Student: The target is 2-amino-4-hydroxy-6-hydroxymethyldihydropteridine diphosphokinase from Candidatus Peregrinibacteria, and its binder site consists mostly of loops and strands.

Target sequence: MRHRHGPEISAAACACGLAHHHPPIALVFIGIGSNIDPETNLARAAKLLRKHWPAVRFSHVFRTAPQENTDQPDFRNAVASIETNGPPEEIQQLLRSIEHALAKSVTDRFGPRTIDLDLLLYGDQHFTERKGQDSGLVIPHPRMHRRRFVLEPLSELLDPETLHPILEKSWNTLKEQTTDQRCERTDIAL

Starting minibinder, 63 residues: MDLTKPISDVSLKWILKMALLDVQKMQKERKKAGEKPVSAKDVLDAVDFYWNDVMDPDAGDNQ

Co-folded model of the target and the binder:
Amino acid sequence: MRHRHGPEISAAACACGLAHHHPPIALVFIGIGSNIDPETNLARAAKLLRKHWPAVRFSHVFRTAPQENTDQPDFRNAVASIETNGPPEEIQQLLRSIEHALAKSVTDRFGPRTIDLDLLLYGDQHFTERKGQDSGLVIPHPRMHRRRFVLEPLSELLDPETLHPILEKSWNTLKEQTTDQRCERTDIAL
Amino acid sequence: MDLTKPISDVSLKWILKMALLDVQKMQKERKKAGEKPVSAKDVLDAVDFYWNDVMDPDAGDNQ
């Protein structure tokens, strides 16, 4: 009776802990933007993203016009893609921590953005986080389909004949509706 | 606020599909929890949430 004390840990029990409960890998897209020392700050953001996700891919950097306040300098924008099993909320928290770290490094600036990191897509899934009356994380990003500074770099990282998961229009079709927005590819790679 | 301002086909699709997905998730979760089903107020609140999200051009943009 005492010889049967040891638990029967089967391969199925270990596989259940590892394989059965492994979250699926998602292909995730992140928008990157800056108009304060933007080439330096984009490079800093890329380094931190690569530290957390060594296989991250980046688009080229684009020079873009500010969307609302034309009194600001032009932006530099790019998109990153990662593969992760992390949930959207954990990715968002990391992106906010990177923004905070880089904003602290350039603390004497106001108005223009040192760095913006936005979750754009999480596979083909949708996700909405509510924080009282304020919106939290919303995926797909609610405005990406109207922004050429997202759609041009995104088109370098996915097949642009695939569909926006909510709008069910191809990325190329959505981009064709943004031709009035100035967005010029640079030779800068991250 | 101009409540008669027309809305594009794309924005309408965004608002209604996202609201539908939220309400369907809410109903499924409430059914599992033995809670009251989704109400008309819940539906209207979901539509209002995504309507305001679309109509606020400064909300959450990185540029």
């Amino acid at each position: 009776m005492r010889h049967r004390h040891g638990p029967e840990i089967s391969a199925a029990a270990c596989a259940c802990g590892l394989a059965h409960h492994h979250p699926p890998i998602a292909l995730v897209f992140i928008g990157i933007g800056s108009n304060i020392d933007p080439e330096t700050n984009l490079a800093r953001a890329a380094k931190l993203l690569r530290k957390h996700w060594p296989a991250v891919r980046f688009s080229h950097v684009f020079r873009t016009a500010p969307q609302e306040n034309t009194d600001q300098p032009d932006f530099r924008n790019a998109v990153a893609s990662i593969e992760t099993n992390g949930p959207p909320e954990e990715i968002q928290q990391l992106l906010r921590s990177i923004e905070h770290a880089l904003a602290k490094s350039v603390t004497d600036r106001f108005g223009p953005r040192t760095i913006d990191l936005d979750l754009l897509l999480y596979g083909d899934q949708h996700f909405t986080e509510r924080k009282g009356q304020d919106s939290g994380l919303v995926i797909p990003h609610p405005r990406m389909h109207r922004r050429r500074f997202v759609l041009e770099p995104l088109s370098e990282l996915l097949d642009p004949e695939t569909l926006h998961p909510i709008l069910e229009k191809s990325w190329n079709t959505l981009k064709e509706q943004t031709t009035d927005q100035r967005c010029e590819r640079t030779d800068i790679a991250l | 606020m101009d409540l008669t301002k027309p809305i594009s086909d794309v924005s309408l699709k965004w608002i209604l599909k996202m609201a539908l997905l939220d309400v369907q998730k809410m109903q499924k979760e409430r059914k599992k929890a033995g809670e009251k089903p989704v109400s008309a107020k819940d539906v209207l609140d979901a539509v209002d949430f995504y309507w305001n999200d679309v109509m606020d051009p400064d909300a959450g943009d990185n540029q």

Tutor: The binder meets that site with two helices and a tail loop. Every structure and outcome we discuss is computed, not measured. The best design so far is our reference.

Student: The first trial is D61A. In the binder's tail, D61 forms salt bridges with target R143 and R147. Is a gain in binding predicted?

Tutor: No, it is neutral. A61 has no steady contact, and binder N62 loses its packing against target D116, so these interactions seem dispensable.

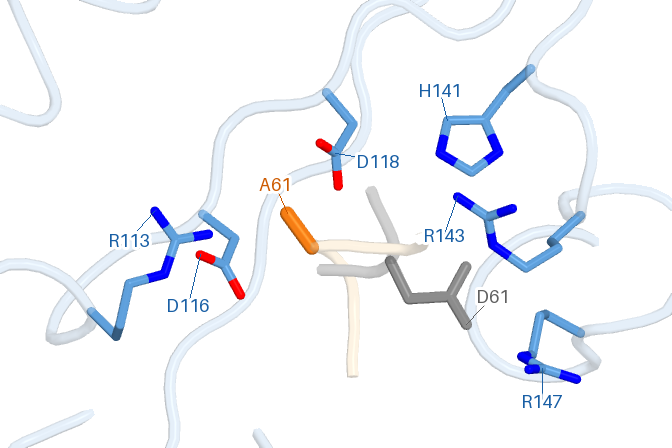
D61A near target R143 and R147, with the old side chain gray, the new one orange and target residues blue. Throughout, dashed lines are the polar contacts of just the one model drawn; a bond that most other predictions lack is treated as absent in the text.

Student: Binder M18, in the first helix, rests against target H126 and I166, while tail residue G60 grazes target D118, H141 and R143. Is M18L/G60Q a stronger binder in the predictions?

Tutor: No, far weaker. It has no reliable pose, and this trial cannot separate the effects of its substitutions.

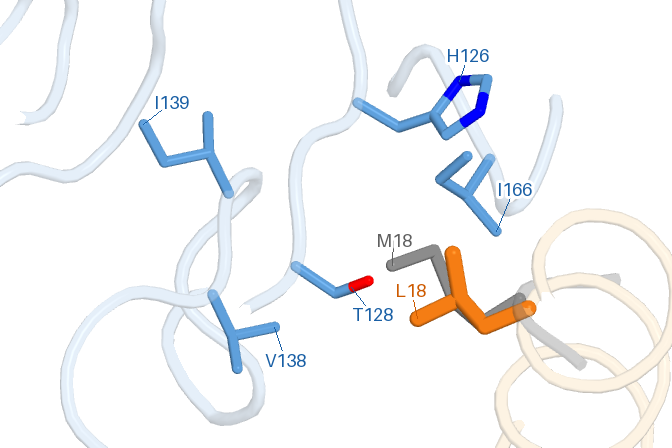
M18L near target H126, V138 and I166.

Student: Binder K13 lies against target L167, hydrogen-bonds to its backbone and pairs with E168. Is K13V a predicted upgrade?

Tutor: No, a sideways move. V13 keeps only the L167 packing, suggesting that the lysine's polar contacts add little.

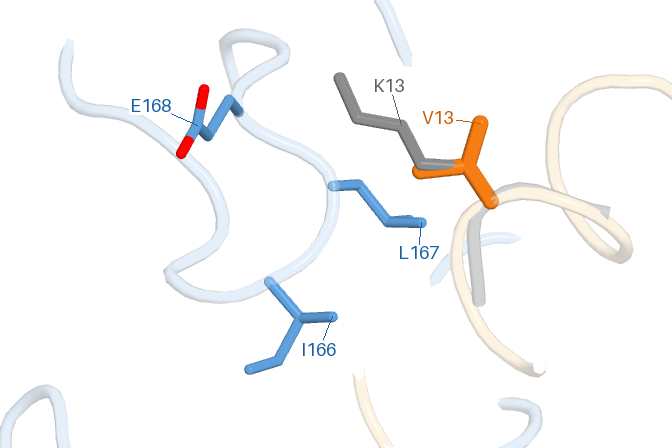
K13V near target L167 and E168.

Student: M18F again replaces the methionine lying against target H126 and I166. Does it reduce predicted affinity?

Tutor: Yes, greatly, and the binder cannot be placed with confidence. A rigid ring may not fit where flexible methionine does. Branched leucine could have a similar problem, though it never appears alone.

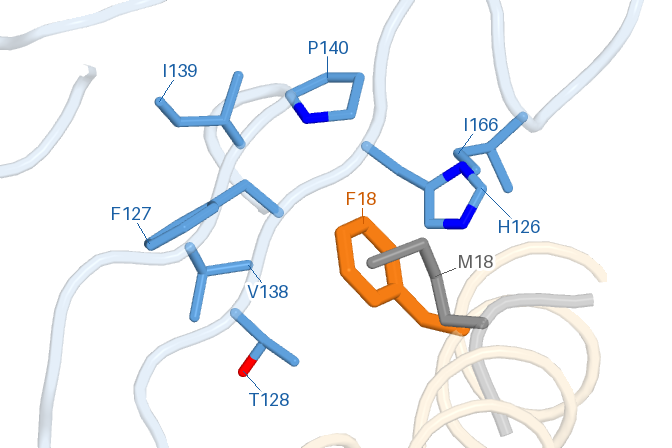
M18F near target H126, V138 and I166.

Student: Binder K17 touches target I166, hydrogen-bonds to its backbone and forms a salt bridge with E168. Should K17I count as a predicted gain?

Tutor: No, a loss. I17 retains only the I166 packing. The missing polar contacts or isoleucine's branched shape could be responsible.

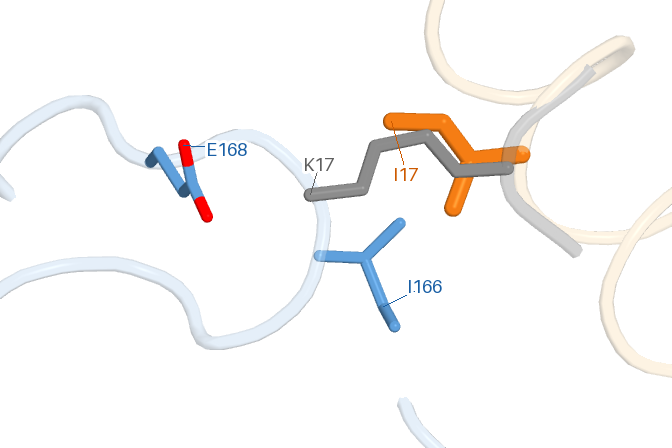
K17I beside target I166 and E168.

Student: D58, in the binder's tail, has no consistent target contact. Is D58V expected to bind more strongly than the reference?

Tutor: No, about equally. Valine finds no steady partner either, which probably explains the tolerance.

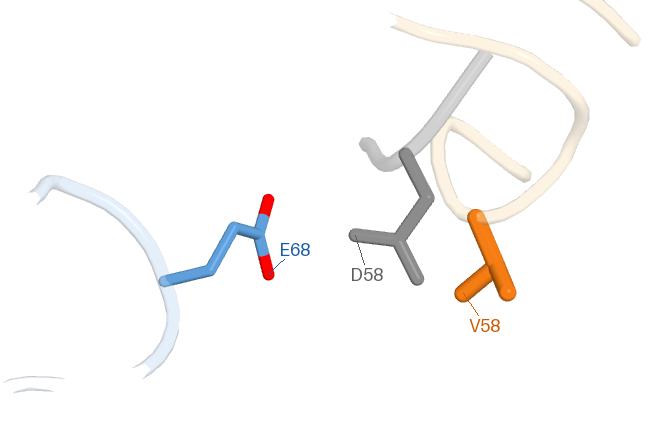
D58V with target E68.

Student: Is D58E, lengthening that same unengaged aspartate, a computed upgrade?

Tutor: No, another sideways move. E58 brushes target R143, while binder D61 loses its bridge to target R147 and binder N62 leaves target D116. These tail contacts again appear to matter little.

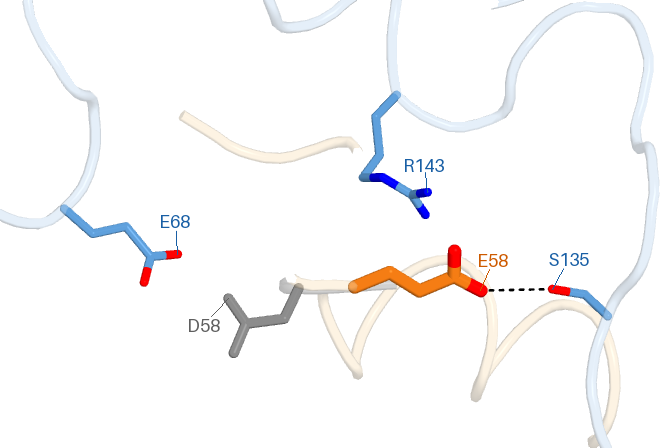
D58E with target E68, S135 and R143.

Student: K17M replaces the lysine that engages target I166 and E168. Does modelled affinity fall?

Tutor: No, it stays about level. M17, like I17, keeps only the I166 packing, so lost polar contacts alone cannot explain K17I. A long, unbranched side chain probably suits this spot, or the helix, better than isoleucine.

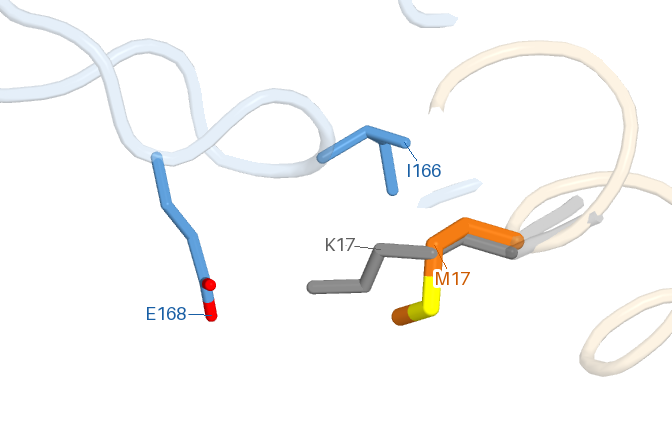
K17M beside target I166 and E168.

Student: Binder L21 leans on target H126, and binder D56, in the tail, has no regular partner. Does L21V/D56E gain binding in the predictions?

Tutor: No, it loses binding, and its pose is uncertain. Shorter valine might reach H126 poorly, but neither substitution can be blamed individually.

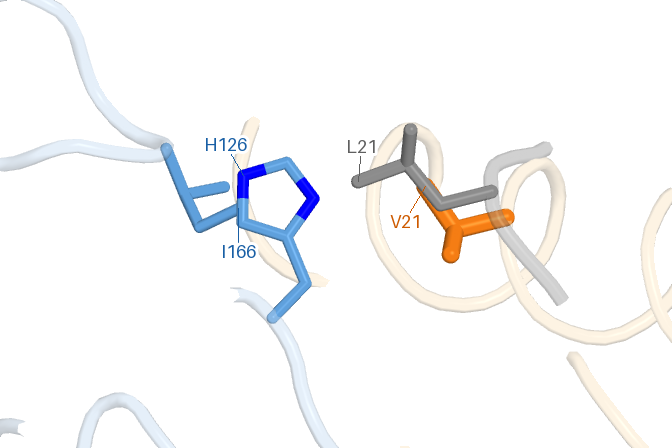
L21V near target H126 and I166.

Student: Binder D22 forms a salt bridge with R130 on a target strand. Is D22E predicted to be stronger?

Tutor: No, equivalent. E22 keeps the bridge, so either acid seems to serve. In the binder's second helix, F49 trades contact with target T128 for Q133.

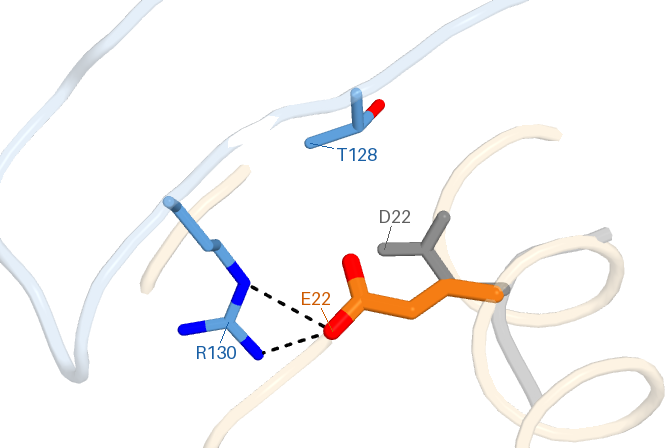
D22E near target T128 and R130.

Student: Binder S11, in the first helix, only skims target R146. Is S11E a predicted upgrade?

Tutor: Yes, and it replaces the starting design as the reference. E11 hydrogen-bonds to target H145 and forms a salt bridge with R146. Its reach and negative charge plausibly suit this basic loop.

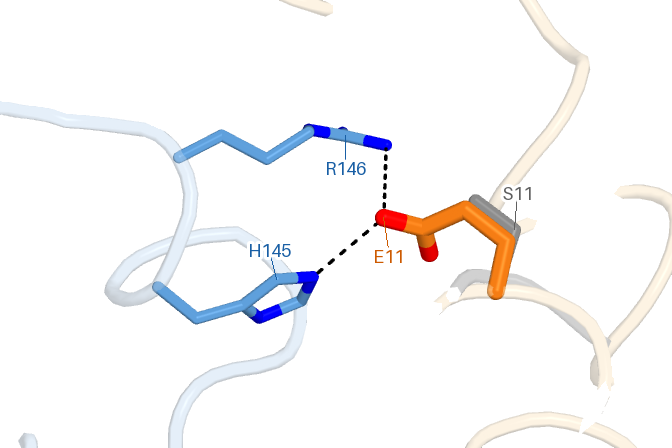
S11E beside target H145 and R146.

Student: In this reference, binder V10 contacts target L167 and K169, and binder W14 sits against target V138, P140, P142, H164 and I166. Does V10D/W14Y reduce expected affinity?

Tutor: No, it raises it, and both substitutions carry forward. D10 keeps the packing, pairs with K169 and hydrogen-bonds to target Q177. Y14 rests against P142, H164 and I166 and hydrogen-bonds to the P140 backbone. Elsewhere, binder V54 gains a backbone hydrogen bond to target R146, and binder N62 leaves target F149. Adding polar partners while retaining much of the packing may explain the gain, but neither substitution earns the credit alone.

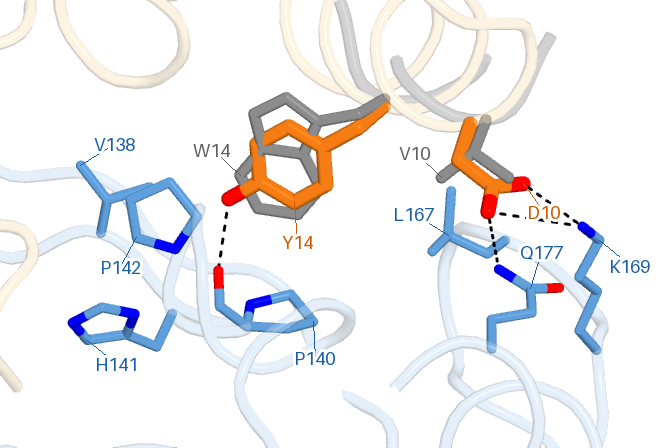
V10D/W14Y near target P140, P142, K169 and Q177.

Student: E11S restores serine in place of the glutamate that engages target H145 and R146. Should it be considered a predicted gain?

Tutor: Yes, and it becomes the reference. S11 now hydrogen-bonds to both residues, and binder Y14 adds packing against target P140. Meanwhile, binder D10 loses its bond to target Q177, K13 its bridge to target E168, and F49 its contact with target V138, while binder D61 nears the like-charged target D118. These mixed changes do not clearly explain the result. Perhaps glutamate helps beside V10 but is less welcome beside negatively charged D10, although position 14 also differs now.

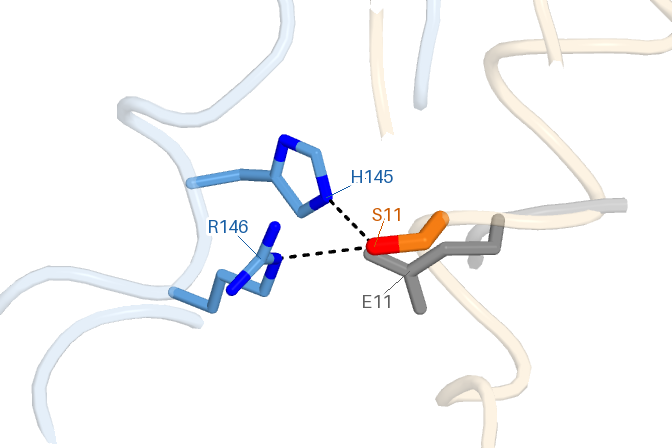
E11S beside target H145 and R146.

Student: L21K/D22E changes the leucine against target H126 and the aspartate paired with target R130. Is it modelled as stronger than the reference?

Tutor: No, equivalent, so neither is kept. K21 lies against target H126 and I166, and E22 maintains the bridge. Lysine's long hydrocarbon stem probably stands in for leucine.

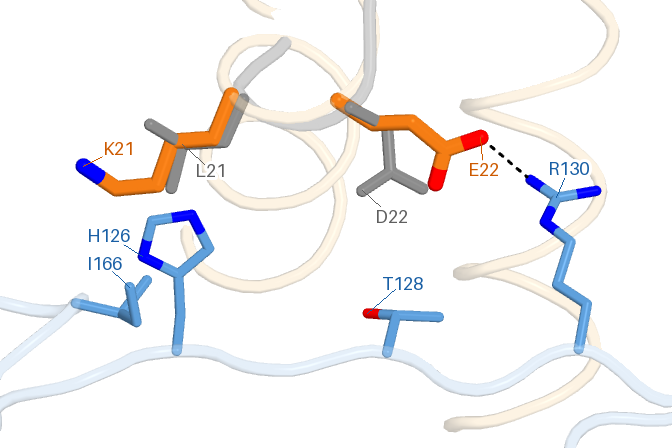
L21K/D22E near target H126, R130 and I166.

Student: Binder Y14 bonds to the target's P140 backbone and nestles among P140, P142, H164 and I166, while binder D22 pairs with target R130. Does Y14K/D22E reduce predicted affinity?

Tutor: Yes, sharply, leaving no trustworthy pose. Since D22E is tolerated in earlier trials, losing the aromatic ring is the likelier cause, though no variant isolates Y14K.

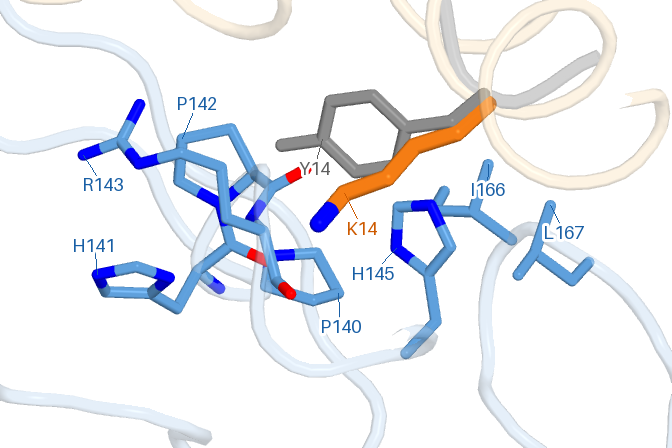
Y14K laid onto the reference's pose, near target P140, P142 and I166.

Student: Which design is best overall?

Tutor: The one carrying V10D/W14Y, with position 11 back at serine. It is predicted to bind far better than the start.

Final sequence: MDLTKPISDDSLKYILKMALLDVQKMQKERKKAGEKPVSAKDVLDAVDFYWNDVMDPDAGDNQ

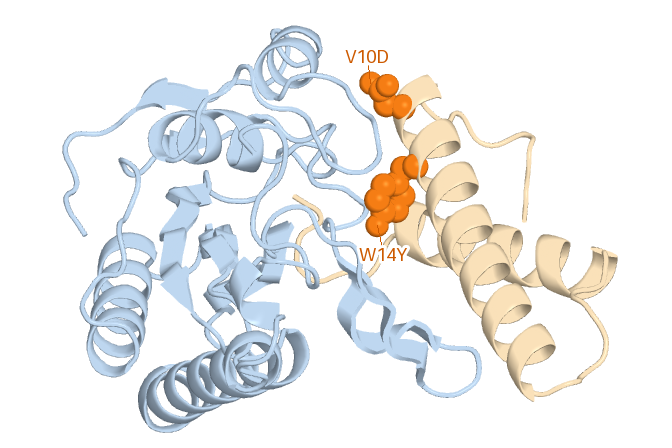
The final complex, with the target pale blue, the binder pale orange and the V10D/W14Y side chains as orange spheres.

Student: What does this target want from a binder?

Tutor: The predictions favor a first helix that fits closely around the target's P140, P142, H126 and I166. On the binder, that means an aromatic ring at 14, methionine at 18, an unbranched lysine or methionine at 17, and leucine or lysine at 21. The best combination joins Y14 with D10, facing target K169, and S11, facing target H145 and R146. Either acid at 22 pairs with target R130.

In the binder's second helix, F49, Y50, D53 and V54 also contribute contacts, but their preferences are untested. Positions 13, 58 and 61 tolerate the substitutions tried, even where salt bridges disappear.

The predictions disfavor phenylalanine at 18, isoleucine at 17, and the pairs M18L/G60Q, L21V/D56E and Y14K/D22E. They also favor rechecking a substitution once its neighbors change, as position 11 shows.